Designing a nanobody against a Rhodopseudomonas PAS domain-containing protein

The target is a PAS domain-containing protein from Rhodopseudomonas: MFANPSSVEVVRHVPHRWLISQWARGGRIPDPAMVPFAFEPASLDMSRSIVTRVVGLAEPRRYQILHYGSLLSAATGLEPRGLHLDEFLSPAARDHMLAQYELCRRSRKPVYSISSVSDAHDVPVDYEKLLLPFTNAGGEVHCIFTTSLLISTEGRFERDGIFANGDFPAPRSAVVYTINVARQNLVPSSVAV

The starting nanobody, numbered sequentially along its chain, is: DVQLQESGGGSVQAGGSLTLSCTASGLTNYPDVMGWYRQAPGKERELIATIARSGGTLYKDSVQGRFIITRDNTGDNTKSTVTLQMNRLKPEDTAVYYCNTFIFSTGENTWGQGTRVTVSS

Predicted structure:
């Protein structure tokens, strides 16, 4: 997967920039269930978010879904909690999504992408995706928080079921960035007490 | 129905210690996260400390190193207890403290009735 190193300025949606800045203050989470508590409540919309746990030691890793936001369920018709990302997507969509997760895990950086799809009415829409890697006490990326913003020319995210029948198509085009941010502490401090 | 019972509040002089306890009962599954919030008069409720089912903890910066959160689950998952040991208390710690449980899959919070802590100079 080709990715462009960049600054936070390429992130179009300002609330996503706020999430990156909050992540940069403390991207260490001892348990994936605590991801919501890493952010100011007003900054976070879990309804359009995914939380995954990194599973196994093989390369590439697998990513198990622990949380799948209600707006995403409405748009896709999926309730994939407990499944791995590789278990329900078409081969092309799966490869595209997993490559971004692998990039995020390996780089230990936010990954931001802009993808173009056709909605159910053949209208081109962009969607933005932000991936934030969280480390455990050992300094390993063990979960990834993902949030998405779908923008259609009709201005509605879920009204018309943009992704009919729960299939998540591969995008027609995508631009992927890794975001360079000064991160405060990647070394665990949990046992200091 | 989940029931939360807090105890351990009271009055103490600055520099003192208190231990808060909260028992969640009527559970069908252990909460993913338990924690403590506080609310001082005229202020918004704020997060103080959380502890995950796995034992991982997060603290508000101003209490880091002074407060210790711990958690004990029963073997049959119908009961879970969270404890907040508060040391080197300051007048600024005066508030009503609320116990909280959080279920990650649903995003649901359950709250206790609150227990008052007063720290005098």
């Amino acid at each position: 997967m080709f990715a462009n190193p960049s600054s936070v300025e390429v992130v179009r949606h300002v609330p996503h920039r706020w999430l990156i800045s909050q992540w940069a203050r403390g991207g260490r989470i001892p348990d994936p269930a605590m991801v919501p508590f890493a952010f100011e409540p007003a900054s976070l919309d879990m309804s359009r978010s995914i939380v995954t746990r990194v599973v196994g030691l093989a390369e590439p890793r697998r990513y198990q879904i622990l949380h799948y936001g209600s707006l995403l369920s409405a748009a896709t018709g999926l309730e994939p909690r407990g499944l791995h990302l590789d278990e329900f997507l078409s081969p092309a969509a799966r490869d595209h999504m997993l490559a971004q997760y692998e990039l995020c895990r390996r780089s230990r950086k936010p990954v931001y992408s802009i993808s173009s799809v056709s909605d159910a009415h053949d209208v081109p829409v962009d969607y933005e995706k932000l991936l934030l890697p969280f480390t455990n006490a050992g300094g390993e990326v063990h979960c990834i928080f993902t949030t998405s913003l779908l923008i259609s020319t009709e201005g509605r995210f879920e009204r018309d079921g943009i992704f009919a029948n729960g299939d998540f198509p591969a995008p027609r085009s995508a631009v992927v960035y890794t975001i360079n941010v000064a991160r405060q502490n990647l070394v665990p401090s949990s046992v200091a007490v | 129905d989940v029931q939360l019972q807090e105890s351990g509040g009271g009055s103490v002089q600055a520099g003192g210690s208190l231990t808060l306890s909260c028992t969640a009962s009527g559970l069908t599954n252990y909460p993913d996260v338990m924690g403590w919030y506080r609310q001082a008069p005229g202020k918004e409720r704020e997060l103080i400390a959380t502890i995950a089912r796995s034992g991982g903890t997060l603290y508000k910066d101003s209490v880091q190193g002074r407060f210790i959160i711990t958690r004990d689950n029963t073997g049959d998952n119908t009961k879970s207890t969270v404890t907040l040991q508060m040391n080197r208390l300051k007048p600024e710690d005066t508030a009503v403290y609320y116990c909280n449980t959080f279920i990650f899959s649903t995003g649901e919070n359950t709250w206790g009735q609150g227990t008052r802590v007063t720290v005098s100079s």

All structures and binding outcomes here are computed predictions, and none has been measured.

The first variant changes the binder's D32I in CDR1 and A52R in CDR2, and its predicted affinity is much lower. In the starting design, D32 only grazes target A33, while A52 rests against target D31 and M34. The variant cannot be placed reliably. Arginine could in principle pair with target D31, but may be too long for a spot that alanine fills, although either change could be responsible.

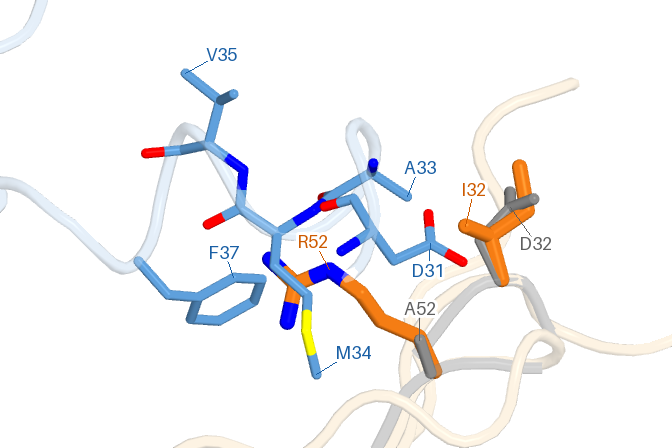
A52R and D32I are laid onto the earlier pose near target D31, A33 and M34, with old side chains gray, new ones orange and target residues blue. Each close-up shows one of several predicted models, with close polar atoms joined by dashes; the text goes by what most predictions agree on, which may be fewer bonds.

With G56N alone in CDR2, predicted affinity is again much lower. The glycine lies at the edge of target P30 and M34, and the asparagine variant has no dependable binding position. Such a light original contact does not explain the size of the loss.

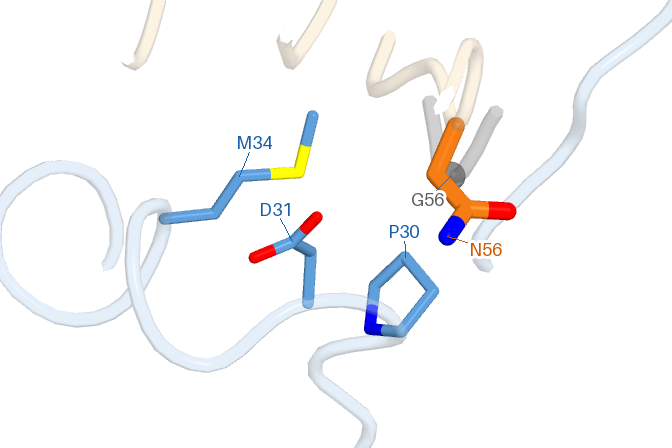
G56N is shown with target P30, D31 and M34.

Pairing F102L with S105R in CDR3 gives much lower predicted affinity. Binder F102 lies against target P36 and F37, and S105 against target R81. No trustworthy complex emerges. Leucine gives up a flat ring suited to proline and phenylalanine, and arginine brings positive charge toward another arginine, so both changes are plausible causes.

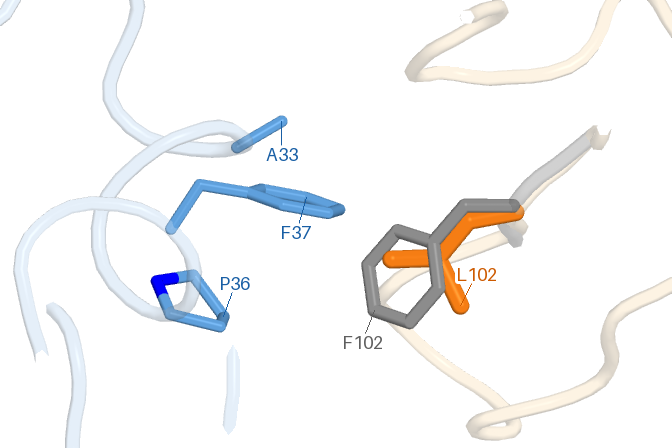
F102L is laid onto the earlier pose beside target A33, P36 and F37.

Predicted affinity is also much lower when V33I in CDR1 accompanies S105R. Binder V33 fits against the nonpolar helical residues A33, M34 and F37 of the target, where an extra carbon may cause crowding. The variant's placement is uncertain, and because S105R is shared with the previous variant, isoleucine cannot be singled out.

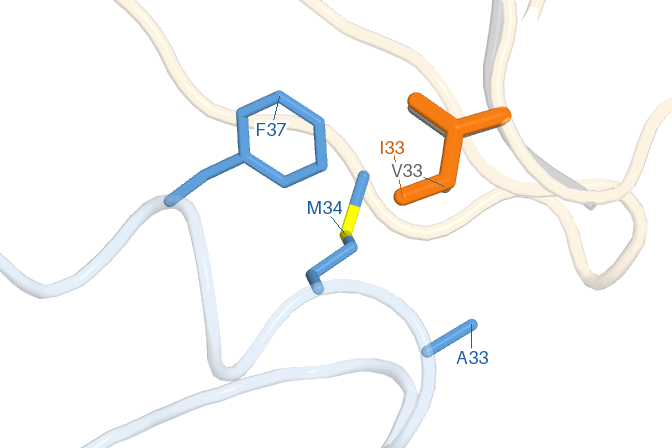
V33I is laid onto the earlier pose beside target A33, M34 and F37.

The next variant combines V33A and G56D, and predicted affinity is higher. The binder's new alanine keeps contact with target A33 and F37 but lets go of M34. D56 settles against target P30, though close to the like charge of target D31. The binder shifts: its T50 reaches target M34, its N100 reaches F37 and its E44 nears the acidic E40, while its A52 leaves M34 and its F104 leaves P36.

A smaller residue at 33 may let the binder seat better, but the changes are not tested separately. Since aspartate is accepted at 56, size alone is unlikely to explain the asparagine result. This variant becomes the running best.

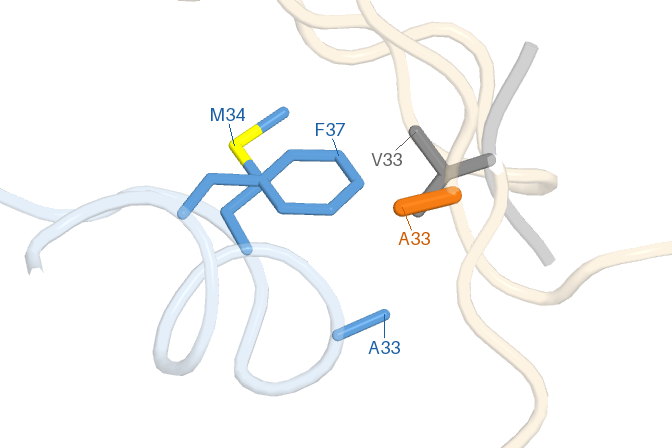
V33A is shown with target A33, M34 and F37.

Changing F102Y and F104V together makes predicted affinity much lower. In the running best, binder F102 touches target P36, F37 and M46. Binder F104 spans target P32, A33, V51, L66 and H67, and its backbone hydrogen-bonds to H67. The variant finds no convincing fit. Valine is probably too short to cover that patch, and tyrosine may bring a hydroxyl into nonpolar surroundings, but their effects cannot be separated.

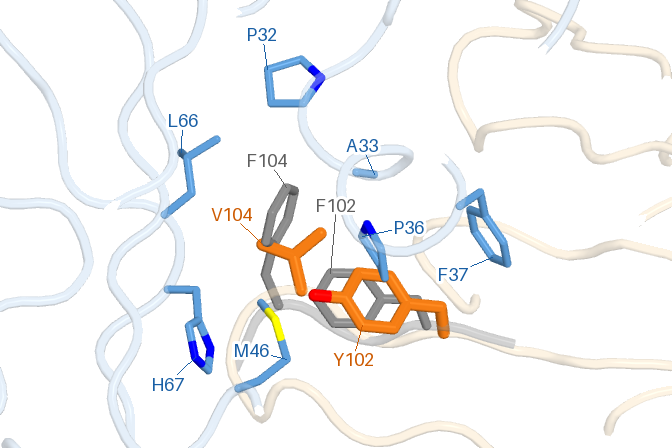
F104V and F102Y are shown with target P32, P36, F37, M46, L66 and H67.

D32N on its own gives higher predicted affinity. Asparagine at this binder position only brushes target A33, just as aspartate did, yet the pose moves. Binder Y30 now meets target R81, and binder A33 and A52 regain target M34. Binder T50 loses M34, and binder N100 and F102 lose F37. Removing a negative charge in the neighborhood of target D31 may help, though the residue's own contact does not explain the gain. D32N joins V33A and G56D in the running best.

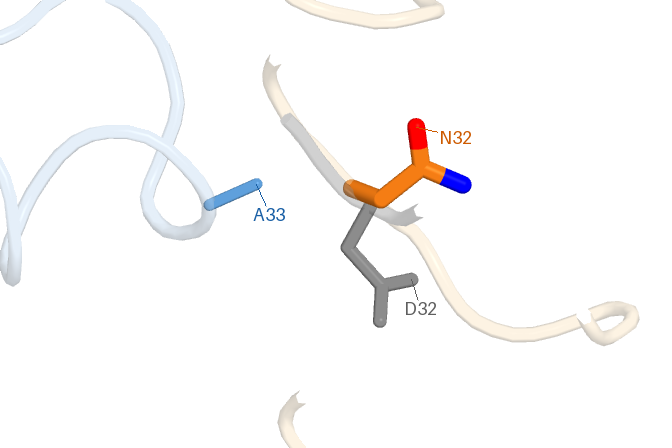
D32N is shown with target A33.

A variant with T50Q and L58G in CDR2 has much lower predicted affinity. Binder T50 touches target F37, and glutamine keeps that contact while adding M34. Binder L58 covers target I29, P30 and M34, whereas glycine retains only a faint touch on M34. Losing this hydrophobic cover is a likely cost, although the larger, polar glutamine may contribute.

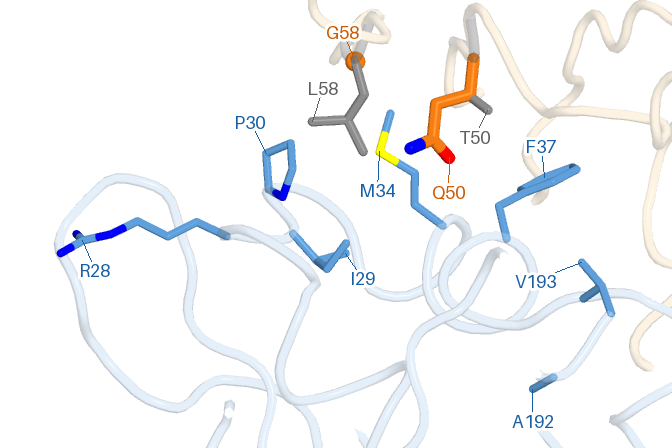
L58G and T50Q are shown with target I29, P30, M34 and F37.

T50R alone also leaves predicted affinity much lower. A compact threonine against target F37 gives way to a long, charged side chain, and the complex can no longer be modelled with confidence. Together with the glutamine variant, this suggests little room for long polar residues at binder position 50.

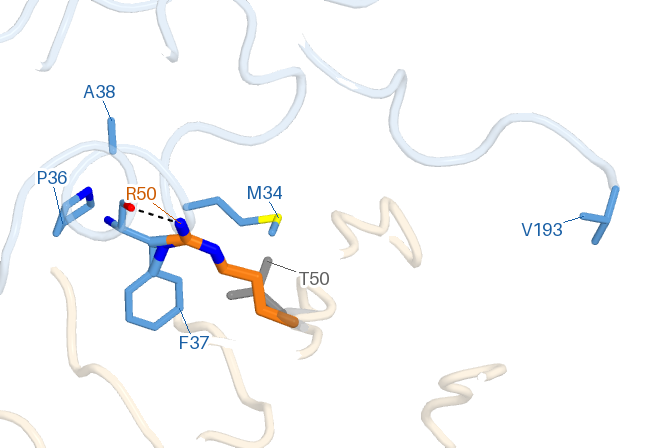
T50R is shown with target M34, P36, F37 and A38.

With S54D and S105E, predicted affinity is essentially unchanged. Binder S54 hydrogen-bonds to target D31, and aspartate replaces that bond with a close approach of like charges. At binder position 105, glutamate turns a marginal contact with target R81 into a fuller one. Binder F104 also gains target V51, while binder A52 loses M34. A cost at 54 may cancel a benefit at 105. Neither change is kept.

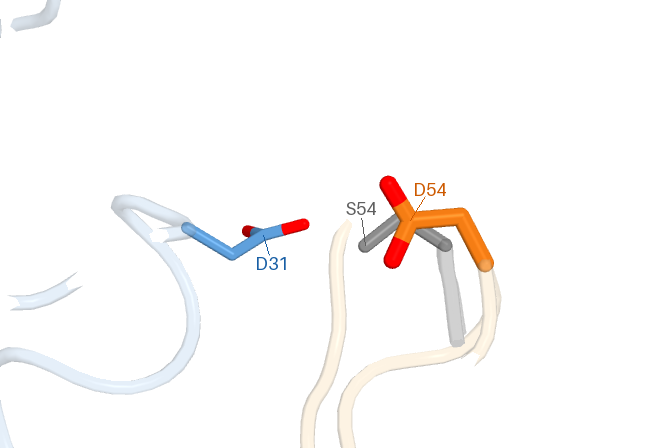
S54D is shown with target D31.

Predicted affinity is higher for S105D combined with N109R, both in CDR3. Where serine hardly reached target R81, D105 forms a hydrogen bond with it involving the backbone. Binder N109 only skimmed target P41, but arginine lies against that proline and hydrogen-bonds to the backbone of target P36. Binder N100 also recovers target F37, and binder F104 adds P32 and V51.

Aspartate suits the positive surroundings of target R81, and arginine has the reach to donate a hydrogen bond to an exposed backbone carbonyl. Either or both could account for the gain, and both are carried into the running best.

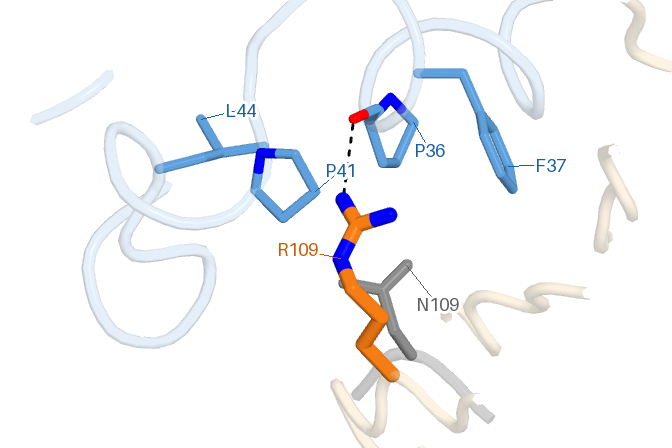
N109R is shown with target P36, F37, P41 and L44.

The single binder change A33Q results in much lower predicted affinity. The alanine nestles against target A33, M34 and F37, and with glutamine no reliable arrangement is found. A small nonpolar site is the reading that fits alanine, valine, isoleucine and glutamine alike.

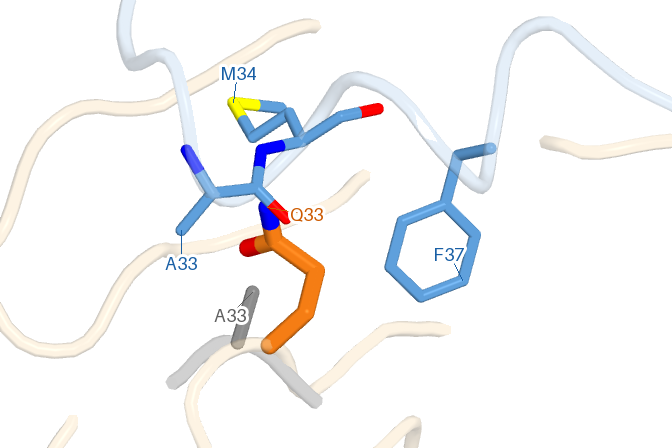
A33Q is shown with target A33, M34 and F37.

I103S in CDR3 leaves predicted affinity about the same. Neither side chain makes lasting contact with the target, which probably explains the tolerance. Its binder neighbors do adjust: F104 trades its backbone hydrogen bond from target H67 to R81 and loses P36, D105 forms a salt bridge with target R81, and R109 leans on target P36. These exchanges appear to balance, and the running best keeps I103.

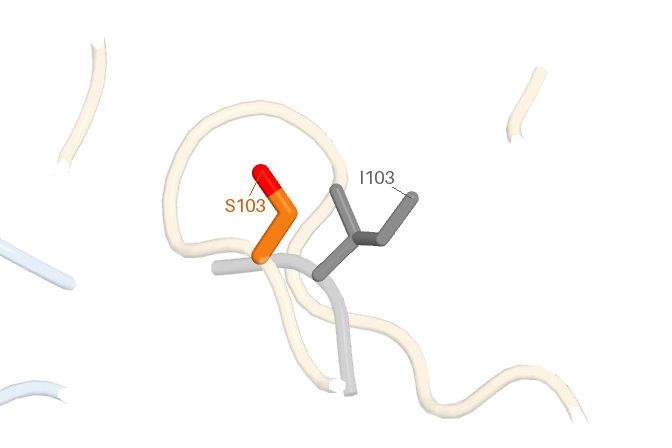
I103S is shown with no target residue close enough to be drawn.

For D105W, predicted affinity is much lower. The hydrogen bond to target R81 disappears, and tryptophan finds no stable contact in its place. The pose shifts, separating binder Y37 from target P41, N100 from F37 and F104 from P32. Serine, glutamate and aspartate have all been accommodated here, so this position seems to prefer a small polar or acidic residue to a bulky ring.

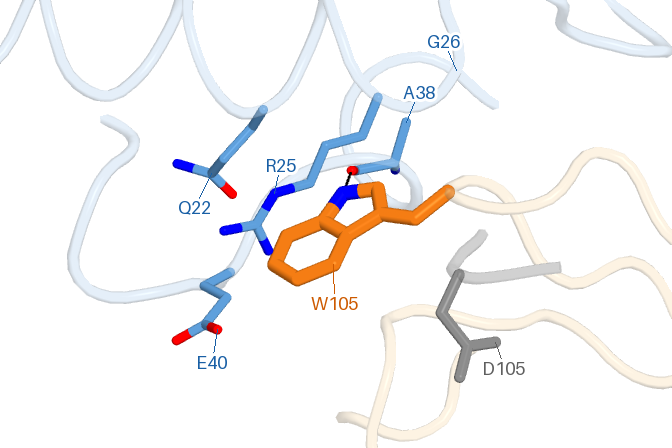
D105W is shown with the old binder laid onto the new pose, along with target Q22, R25, G26, A38 and E40.

Introducing A52H and F102H together yields much lower predicted affinity. Binder A52 sits against target D31, and F102 now lies among target P36, M46 and H67. The variant has no well-defined docking position. Histidine adds bulk at 52 and polarity at 102, and either could disturb the fit. Every replacement of F102 so far has come with another change, so its importance remains an inference.

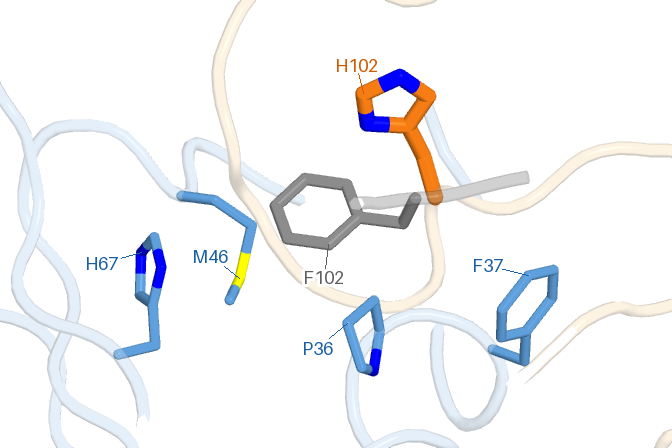
F102H is laid onto the earlier pose beside target P36, F37, M46 and H67.

Predicted affinity is much lower for A52Y by itself. The close contact between the binder's alanine and target D31 gives way to a complex that cannot be confidently placed. This isolates position 52 and suggests that it has no space for a large side chain, consistent with the arginine and histidine variants.

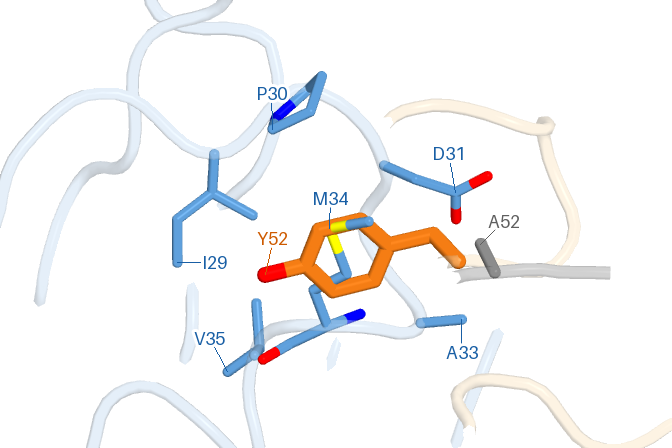
A52Y is laid onto the earlier pose beside target P30, D31, A33 and M34.

A variant with T57V in CDR2 and F104M in CDR3 shows little difference in predicted affinity. Binder position 57 stays peripheral, with threonine glancing off target P30 and M34, and valine off M34 and S190 to A192. Methionine at 104 loses target P36 but preserves P32, A33, V51, L66 and H67, including the backbone hydrogen bond. Elsewhere, binder T50, F102 and R109 gain target M34, A33 and F37, respectively, while binder Y30, A33 and R109 lose R81, M34 and P41. A long hydrophobic side chain seems able to stand in for the ring at 104. Neither change is kept.

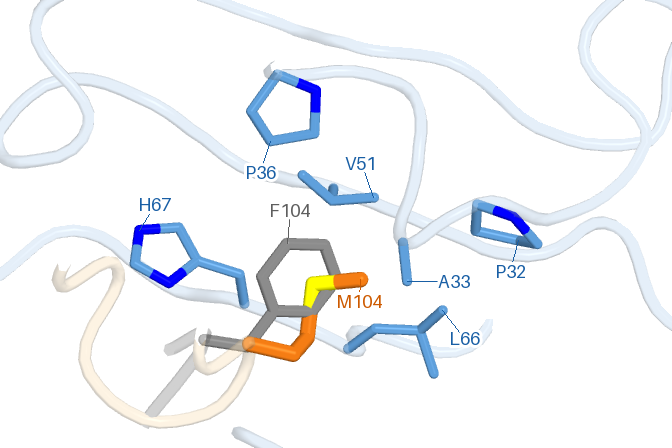
F104M is shown with target P32, A33, P36, V51, L66 and H67.

The best design overall carries D32N, V33A, G56D, S105D and N109R. Its predicted affinity is much higher than that of the starting nanobody, and its interface is modelled with confidence.

Its sequence is: DVQLQESGGGSVQAGGSLTLSCTASGLTNYPNAMGWYRQAPGKERELIATIARSGDTLYKDSVQGRFIITRDNTGDNTKSTVTLQMNRLKPEDTAVYYCNTFIFDTGERTWGQGTRVTVSS

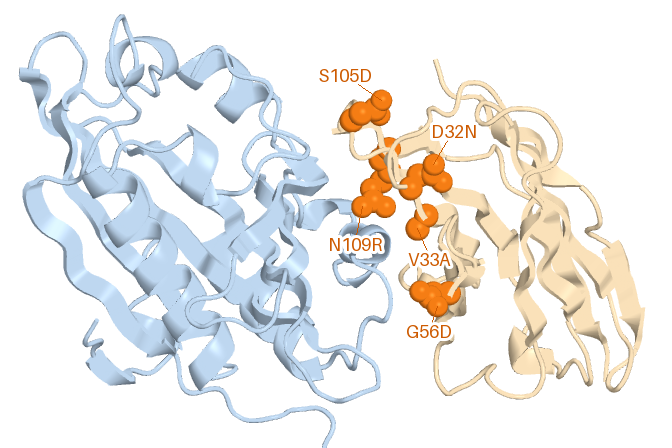
The final complex is shown with the target pale blue, the binder pale orange and side chains that differ from the start as orange spheres.

The predictions favor a binder that fits closely around the target's largely nonpolar stretch from P30 to P41. Small side chains suit the tight spots: alanine at binder position 33 against target A33, M34 and F37, alanine at 52 against D31, and threonine at 50 against F37. Binder Y37, L47 and N100 complete the cover of target F37, and leucine at 58 appears worth retaining. Larger hydrophobic residues belong in CDR3, with phenylalanine at 102 against target P36, M46 and H67, and phenylalanine or methionine at 104 reaching V51, L66 and H67.

Around this core, the predictions favor neutral asparagine over aspartate at binder position 32 and, as a pair, aspartate at 105 by target R81 and arginine at 109 by target P36 and P41. Serine at 54 supplies a hydrogen bond to target D31, and aspartate at 56 is accepted despite that nearby charge. Binder positions 57 and 103 tolerate the changes tried. The clearest things to avoid are large side chains at 33, 50 and 52, asparagine at 56 and tryptophan at 105. Arginine at 105, valine at 104, glycine at 58 and replacements of F102 are also disfavored, though only on the evidence of paired changes.